Q: What is the target, and where does the binder sit?

A: It is PriB, a replication restart protein from Shewanella baltica. A 77-residue minibinder lies against several of its strands and nearby loops. All structures here come from a model, and the effects on binding are computed from them rather than measured.

Q: Here is the target sequence: MTTNNLVLSGTITRSRRFKSPAGIAHSVIMLEHKSQRYEADMLRNVYVQIQVILSGPRFESVAEDLKAGVEVQVQGFMTLQQGRNGQNRLVIHAENVELKT

The binder, which receives every swap, starts as: SEDYEESAFAGNNGRQSPQEILDIFRGLVRSGAAEVTREVIQAILSAIDELIAAGDPRAEATRRRYLAFVRRRLAAQ

This is the structural model for those sequences.
């Protein structure tokens, strides 16, 4: 069972692609979400910007379409991507991506 | 790891401060994209605790603010 599952829609603001040493293709996008929600009868802006990593061959066919300005919905799980010396970055590892028309 | 540096967008290697991690997490929860679950709470807490161990001067205050947010969110059901 996993309760670390999320769905986030937004606009791609930046993208890059790279291959890991094992030869696995990765797409990295920066996803910007803006919305408005009522909380305590007040309209408030909701803003989040987060990296999304799309790894493996199943994303290779969509990778060319993951460009700045494109709207997508991502489903996946959040994790801390670790570097050396205690560096951390909160990211979404994508399990699914859907382009919006 | 190698993926960390290769995936960076920022000039500081994409490193996030404790406050930036908290801001992103709060945004995800407020958007409805993520729920406040035990696994998520522990994952973020572990990240903050690693920053404490690494000597980040703001990480202890961030930990307190994080737990306050989680408590408040759970109480507002």

What happens in the first round, with Glu6Asp, Val40Asn and Arg73Glu?

A: Computed binding goes down, so the parent sequence, the best so far, stays. Binder Val40, in helix 2, rests against target Asn4 and Met78; asparagine keeps only Met78, and its polar amide may suit that greasy neighbour poorly. Asp6 trades a backbone hydrogen bond to target Arg16 for a salt bridge to Arg84, while position 73 loses a faint contact. No swap can be blamed alone.

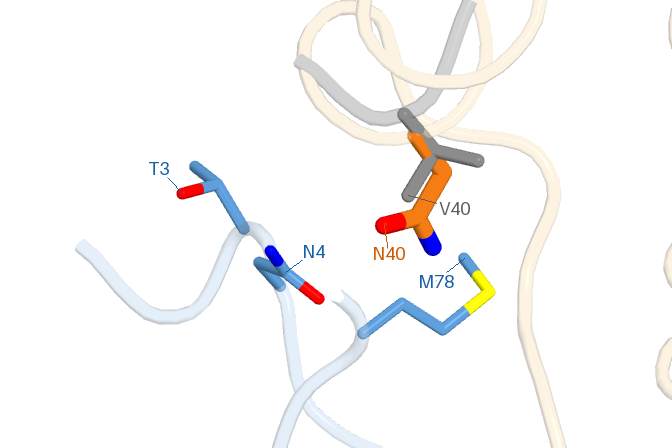
Val40Asn, with the old side chain gray, the new one orange, and target Thr3, Asn4 and Met78 blue. Here and below, any dashes link polar atoms that lie close in one sampled model; only those that persist from model to model count as bonds in the text.

Q: What about Ala34Leu?

A: It comes out ahead in the prediction and joins the parent sequence. In this binder loop, alanine touches target Leu6, whereas leucine reaches Met78. Binder Leu28 and Val40 give up their Met78 contacts, so the longer hydrophobic side chain may cover that methionine better than they do.

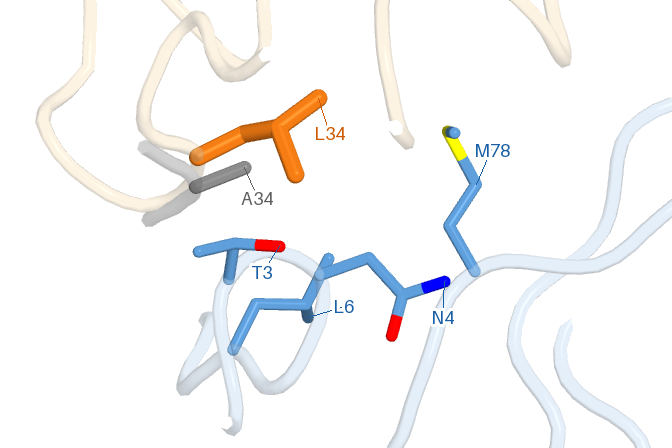
Ala34Leu beside target Thr3, Asn4, Leu6 and Met78.

Q: And Glu6Asp, Ala10Ser and Val40Thr?

A: The calculation disfavors them, and they are dropped. Asp6 turns glancing contacts into a salt bridge with target Arg89, Ser10 loses alanine's faint touch on that arginine, and Thr40 meets target Asn4 as valine does. These contacts do not explain the decline.

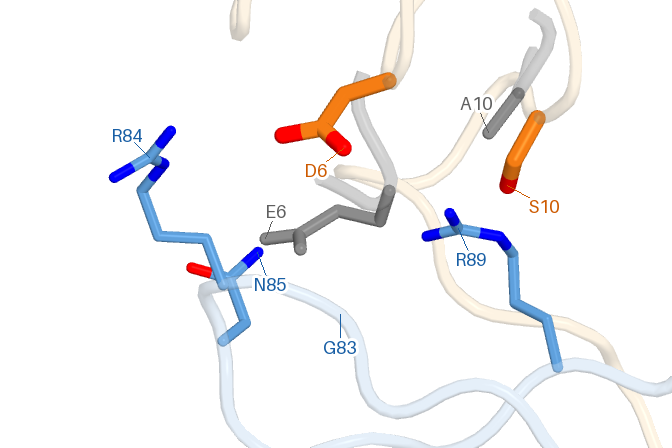
Glu6Asp and Ala10Ser with target Gly83, Arg84, Asn85 and Arg89.

Q: How do Arg30Tyr and Ile44Met fare?

A: They come out behind in the prediction and are not kept. Binder Arg30, in helix 1, sits near the similarly positive target Arg44. Tyrosine replaces that repulsion with a hydrogen bond, while Met44 retains isoleucine's contacts with target Met78 and Leu90. However, the binder shifts, and its Glu50 loses a hydrogen bond to target Asn88, which may outweigh the local gains.

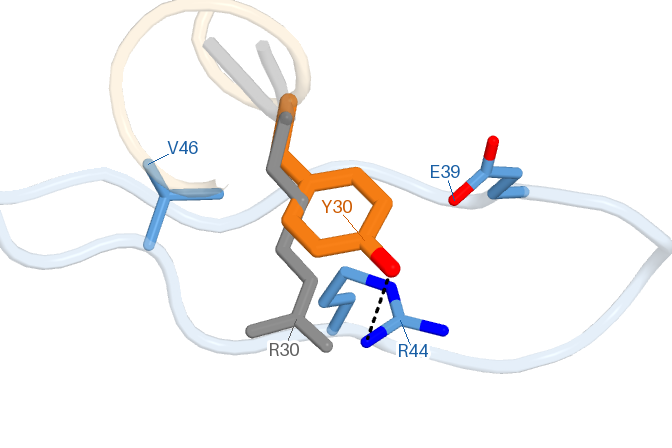
Arg30Tyr near target Glu39, Arg44 and Val46.

Q: What does Gln16Leu do?

A: Computed binding goes down sharply, so glutamine stays. This binder loop residue lies along target Arg89 and Leu90, hydrogen bonding to the Leu90 backbone. Leucine keeps both neighbours and adds a main-chain bond to target Asn88, but its side chain cannot hydrogen bond. Losing that polar anchor is the likely cost.

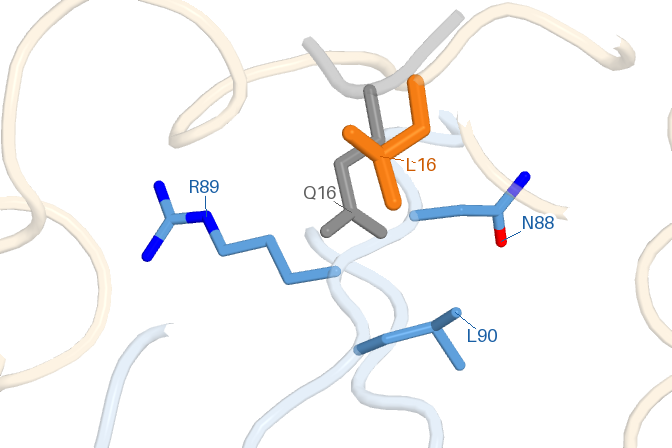
Gln16Leu alongside target Asn88, Arg89 and Leu90.

Q: What about Val40Thr with Ser46Glu?

A: The prediction is about level, and the parent sequence stands. Threonine, similar in shape to valine, keeps target Asn4 and adds Met1. Glu46 reaches target Leu80, but binder Ala47 lets go of it, so one contact may simply replace another.

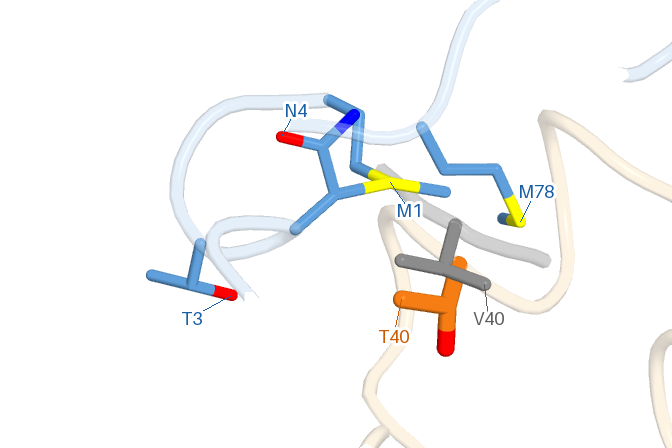
Val40Thr with target Met1, Thr3, Asn4 and Met78.

Q: And Glu2Asp with Ser31Ala?

A: Computed binding hardly moves, and neither is kept. Position 2 loses a marginal contact with target Arg84. Ala31 still touches target His33, though serine's backbone hydrogen bond to Arg37 disappears. Neither original side chain seems essential.

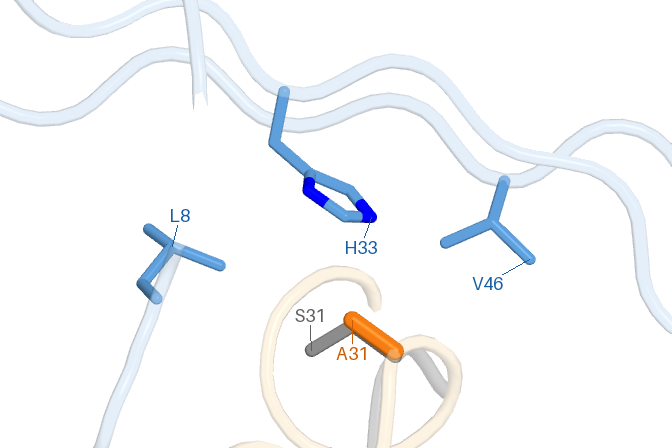
Ser31Ala near target Leu8, His33 and Val46.

Q: How does Tyr4Phe fare?

A: It comes out roughly even in the prediction, so tyrosine remains. Tyr4 has no consistent partner in the parent sequence, while phenylalanine, lacking the hydroxyl, meets target Arg17 and Phe18 as the binder repositions. Binder Phe9 meanwhile leaves target Met30 and Gln51, perhaps cancelling the gain.

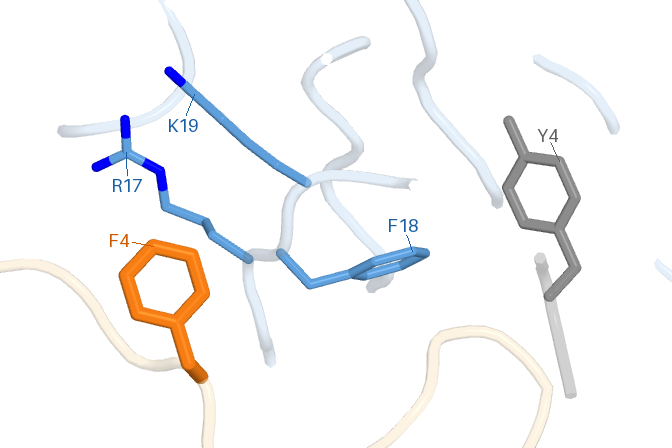
Tyr4Phe by target Arg17, Phe18 and Lys19, with the old binder overlaid on the new pose.

Q: What about Tyr4Glu and Ile44Val?

A: The calculation is indifferent, and the parent sequence holds. Neither residue at position 4 settles on the target. In helix 2, the smaller Val44 still reaches target Met78 and Leu90, suggesting that isoleucine's extra carbon is dispensable.

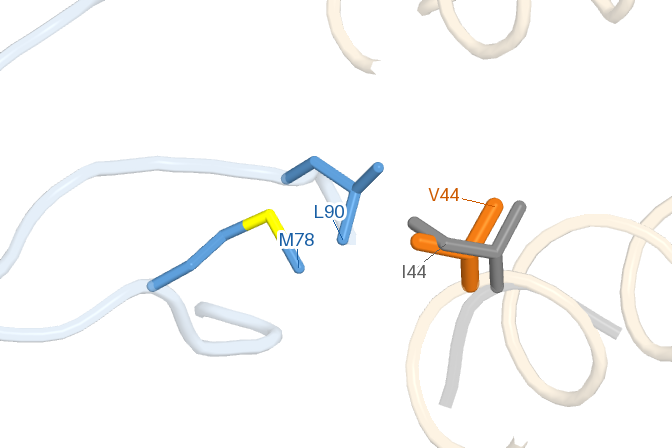
Ile44Val beside target Met78 and Leu90.

Q: And Glu6Asp, Arg30Glu and Val40Thr?

A: Computed binding goes down slightly, so none is carried forward. Glu30 turns the repulsion with target Arg44 into a salt bridge, Asp6 pairs with target Arg16, and Thr40 adds target Met78. These changes look helpful and leave the small loss unexplained.

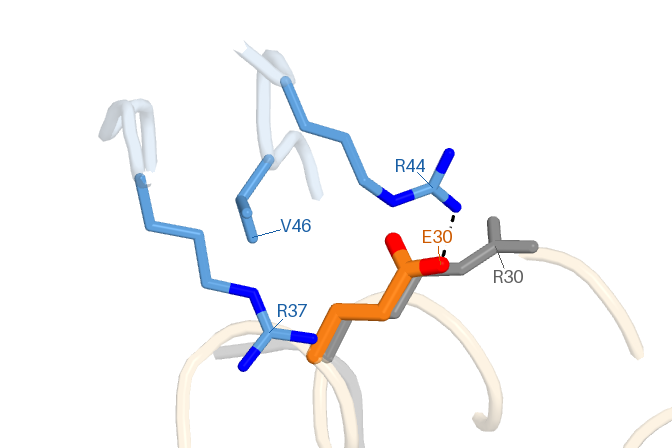
Arg30Glu with target Arg37, Arg44 and Val46.

Q: What happens with Gln16Trp and Ala43Ile?

A: The pair is disfavored by the calculation and set aside. Tryptophan stays against target Arg89 and Leu90 but loses glutamine's hydrogen bond. Ile43 gains target Met78, while binder Ile24 separates from target Ile50 and Leu90. The leucine round points to position 16 as the cause, though this round does not isolate it.

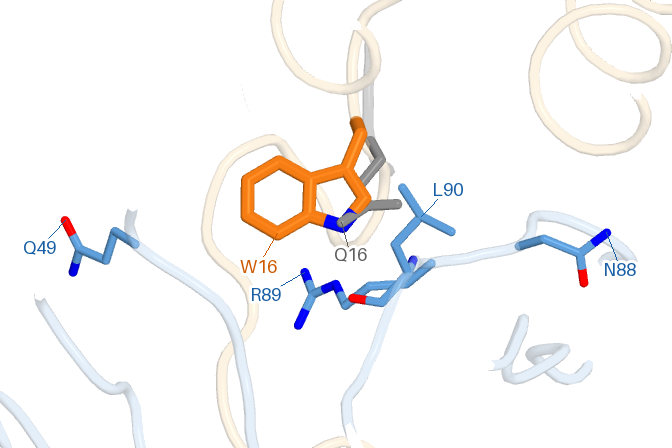
Gln16Trp near target Gln49, Asn88, Arg89 and Leu90.

Q: What about Glu35Arg and Ala43Ile?

A: Computed binding goes up, and both enter the parent sequence. Ala43 only grazes target Leu80, whereas isoleucine extends from helix 2 onto Met78. Binder Leu34 also gains target Leu6, and binder Thr37 and Glu39 form hydrogen bonds to target Thr3 and Asn4. Position 35 has no lasting contact either way, so fuller hydrophobic packing is a plausible explanation, although the charge reversal may contribute.

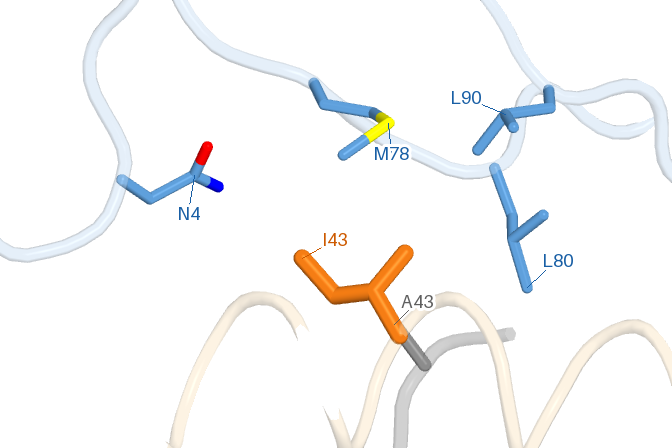
Ala43Ile among target Asn4, Met78, Leu80 and Leu90.

Q: How do Ser7Ala, Ser31Ala and Val40Thr fare?

A: They roughly tie with the parent sequence in the prediction and are left out. Position 7 has no regular partner before or after, and Thr40 keeps target Met78 while adding Asn4. Ala31 preserves both the contact with target His33 and the backbone bond to Arg37, so serine's hydroxyl appears unnecessary.

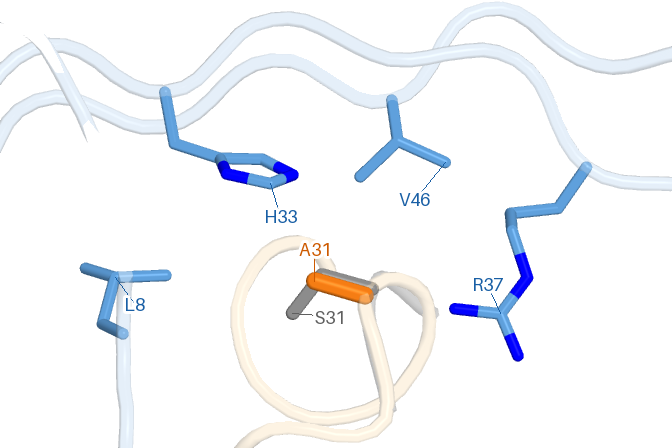
Ser31Ala with target Leu8, His33, Arg37 and Val46.

Q: And Glu6Asp, Ile44Val and Ser46Glu?

A: They come out slightly ahead in the prediction, and all are kept. Glu46 lies against target Leu80, which serine only brushes, and binder Ile43 spreads onto target Thr79 and Leu80. Val44 keeps target Met78 but loses Leu90, while Asp6 gains only fleeting contacts. Better coverage of Leu80 may help, but no single swap earns the credit.

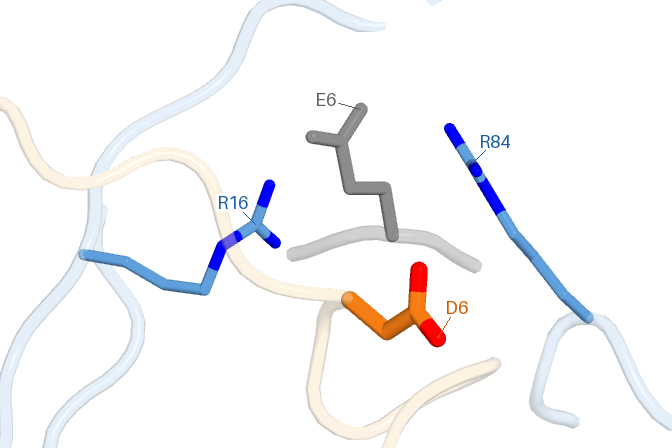
Glu6Asp near target Arg16 and Arg84, with the old binder overlaid on the new pose.

Q: What about Ser7Ala, Leu34Ile and Val40Thr?

A: Computed binding is essentially unchanged, so the parent sequence stays. Ala7 picks up target Phe18. Ile34 retains target Leu6 and Met78, and Thr40 retains target Asn4 and Met78, as might be expected from side chains of similar size.

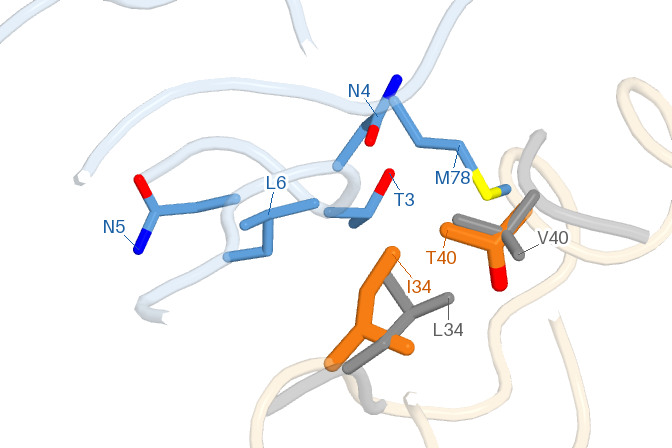
Leu34Ile and Val40Thr beside target Thr3, Asn4, Asn5, Leu6 and Met78.

Q: Which design is best overall?

A: The one carrying Glu6Asp, Ala34Leu, Glu35Arg, Ala43Ile, Ile44Val and Ser46Glu comes out far ahead of the start in the prediction, with a confidently modelled interface. Its sequence is: SEDYEDSAFAGNNGRQSPQEILDIFRGLVRSGALRVTREVIQIVLEAIDELIAAGDPRAEATRRRYLAFVRRRLAAQ

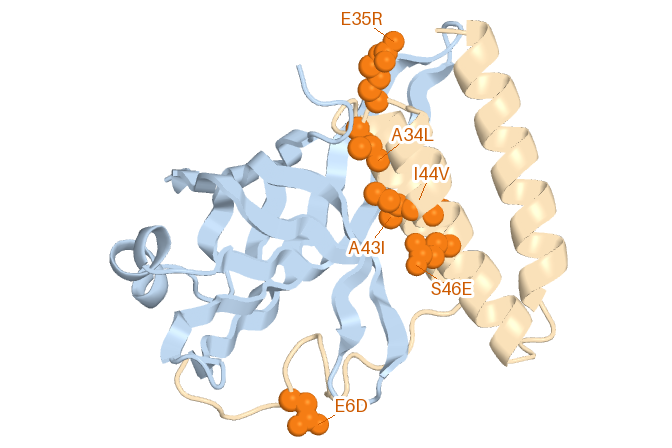
The whole complex, with the target pale blue, the binder pale orange and side chains differing from the start as orange spheres.

Q: What does this target want from a binder?

A: The predictions favor hydrophobic cover over target Leu6, Met78 and Leu80. On the binder, that means leucine or isoleucine at 34, isoleucine at 43, and valine or isoleucine at 44, with Glu46 reaching Leu80. Valine suits position 40, where threonine is often tolerated. Binder Ile24 and Leu28, never varied, cover target Leu8, Val48 and Ile50.

They also favor glutamine at binder position 16, hydrogen bonded to the backbone of target Leu90, and argue against leucine or tryptophan there. Position 31 accepts a small serine or alanine. Asn40, Tyr30 and Met44 in the binder deserve caution, though each appears only alongside other swaps. Added salt bridges bring no dependable predicted gain, whether from position 30 or from the binder's N-terminal loop, whose partners keep changing.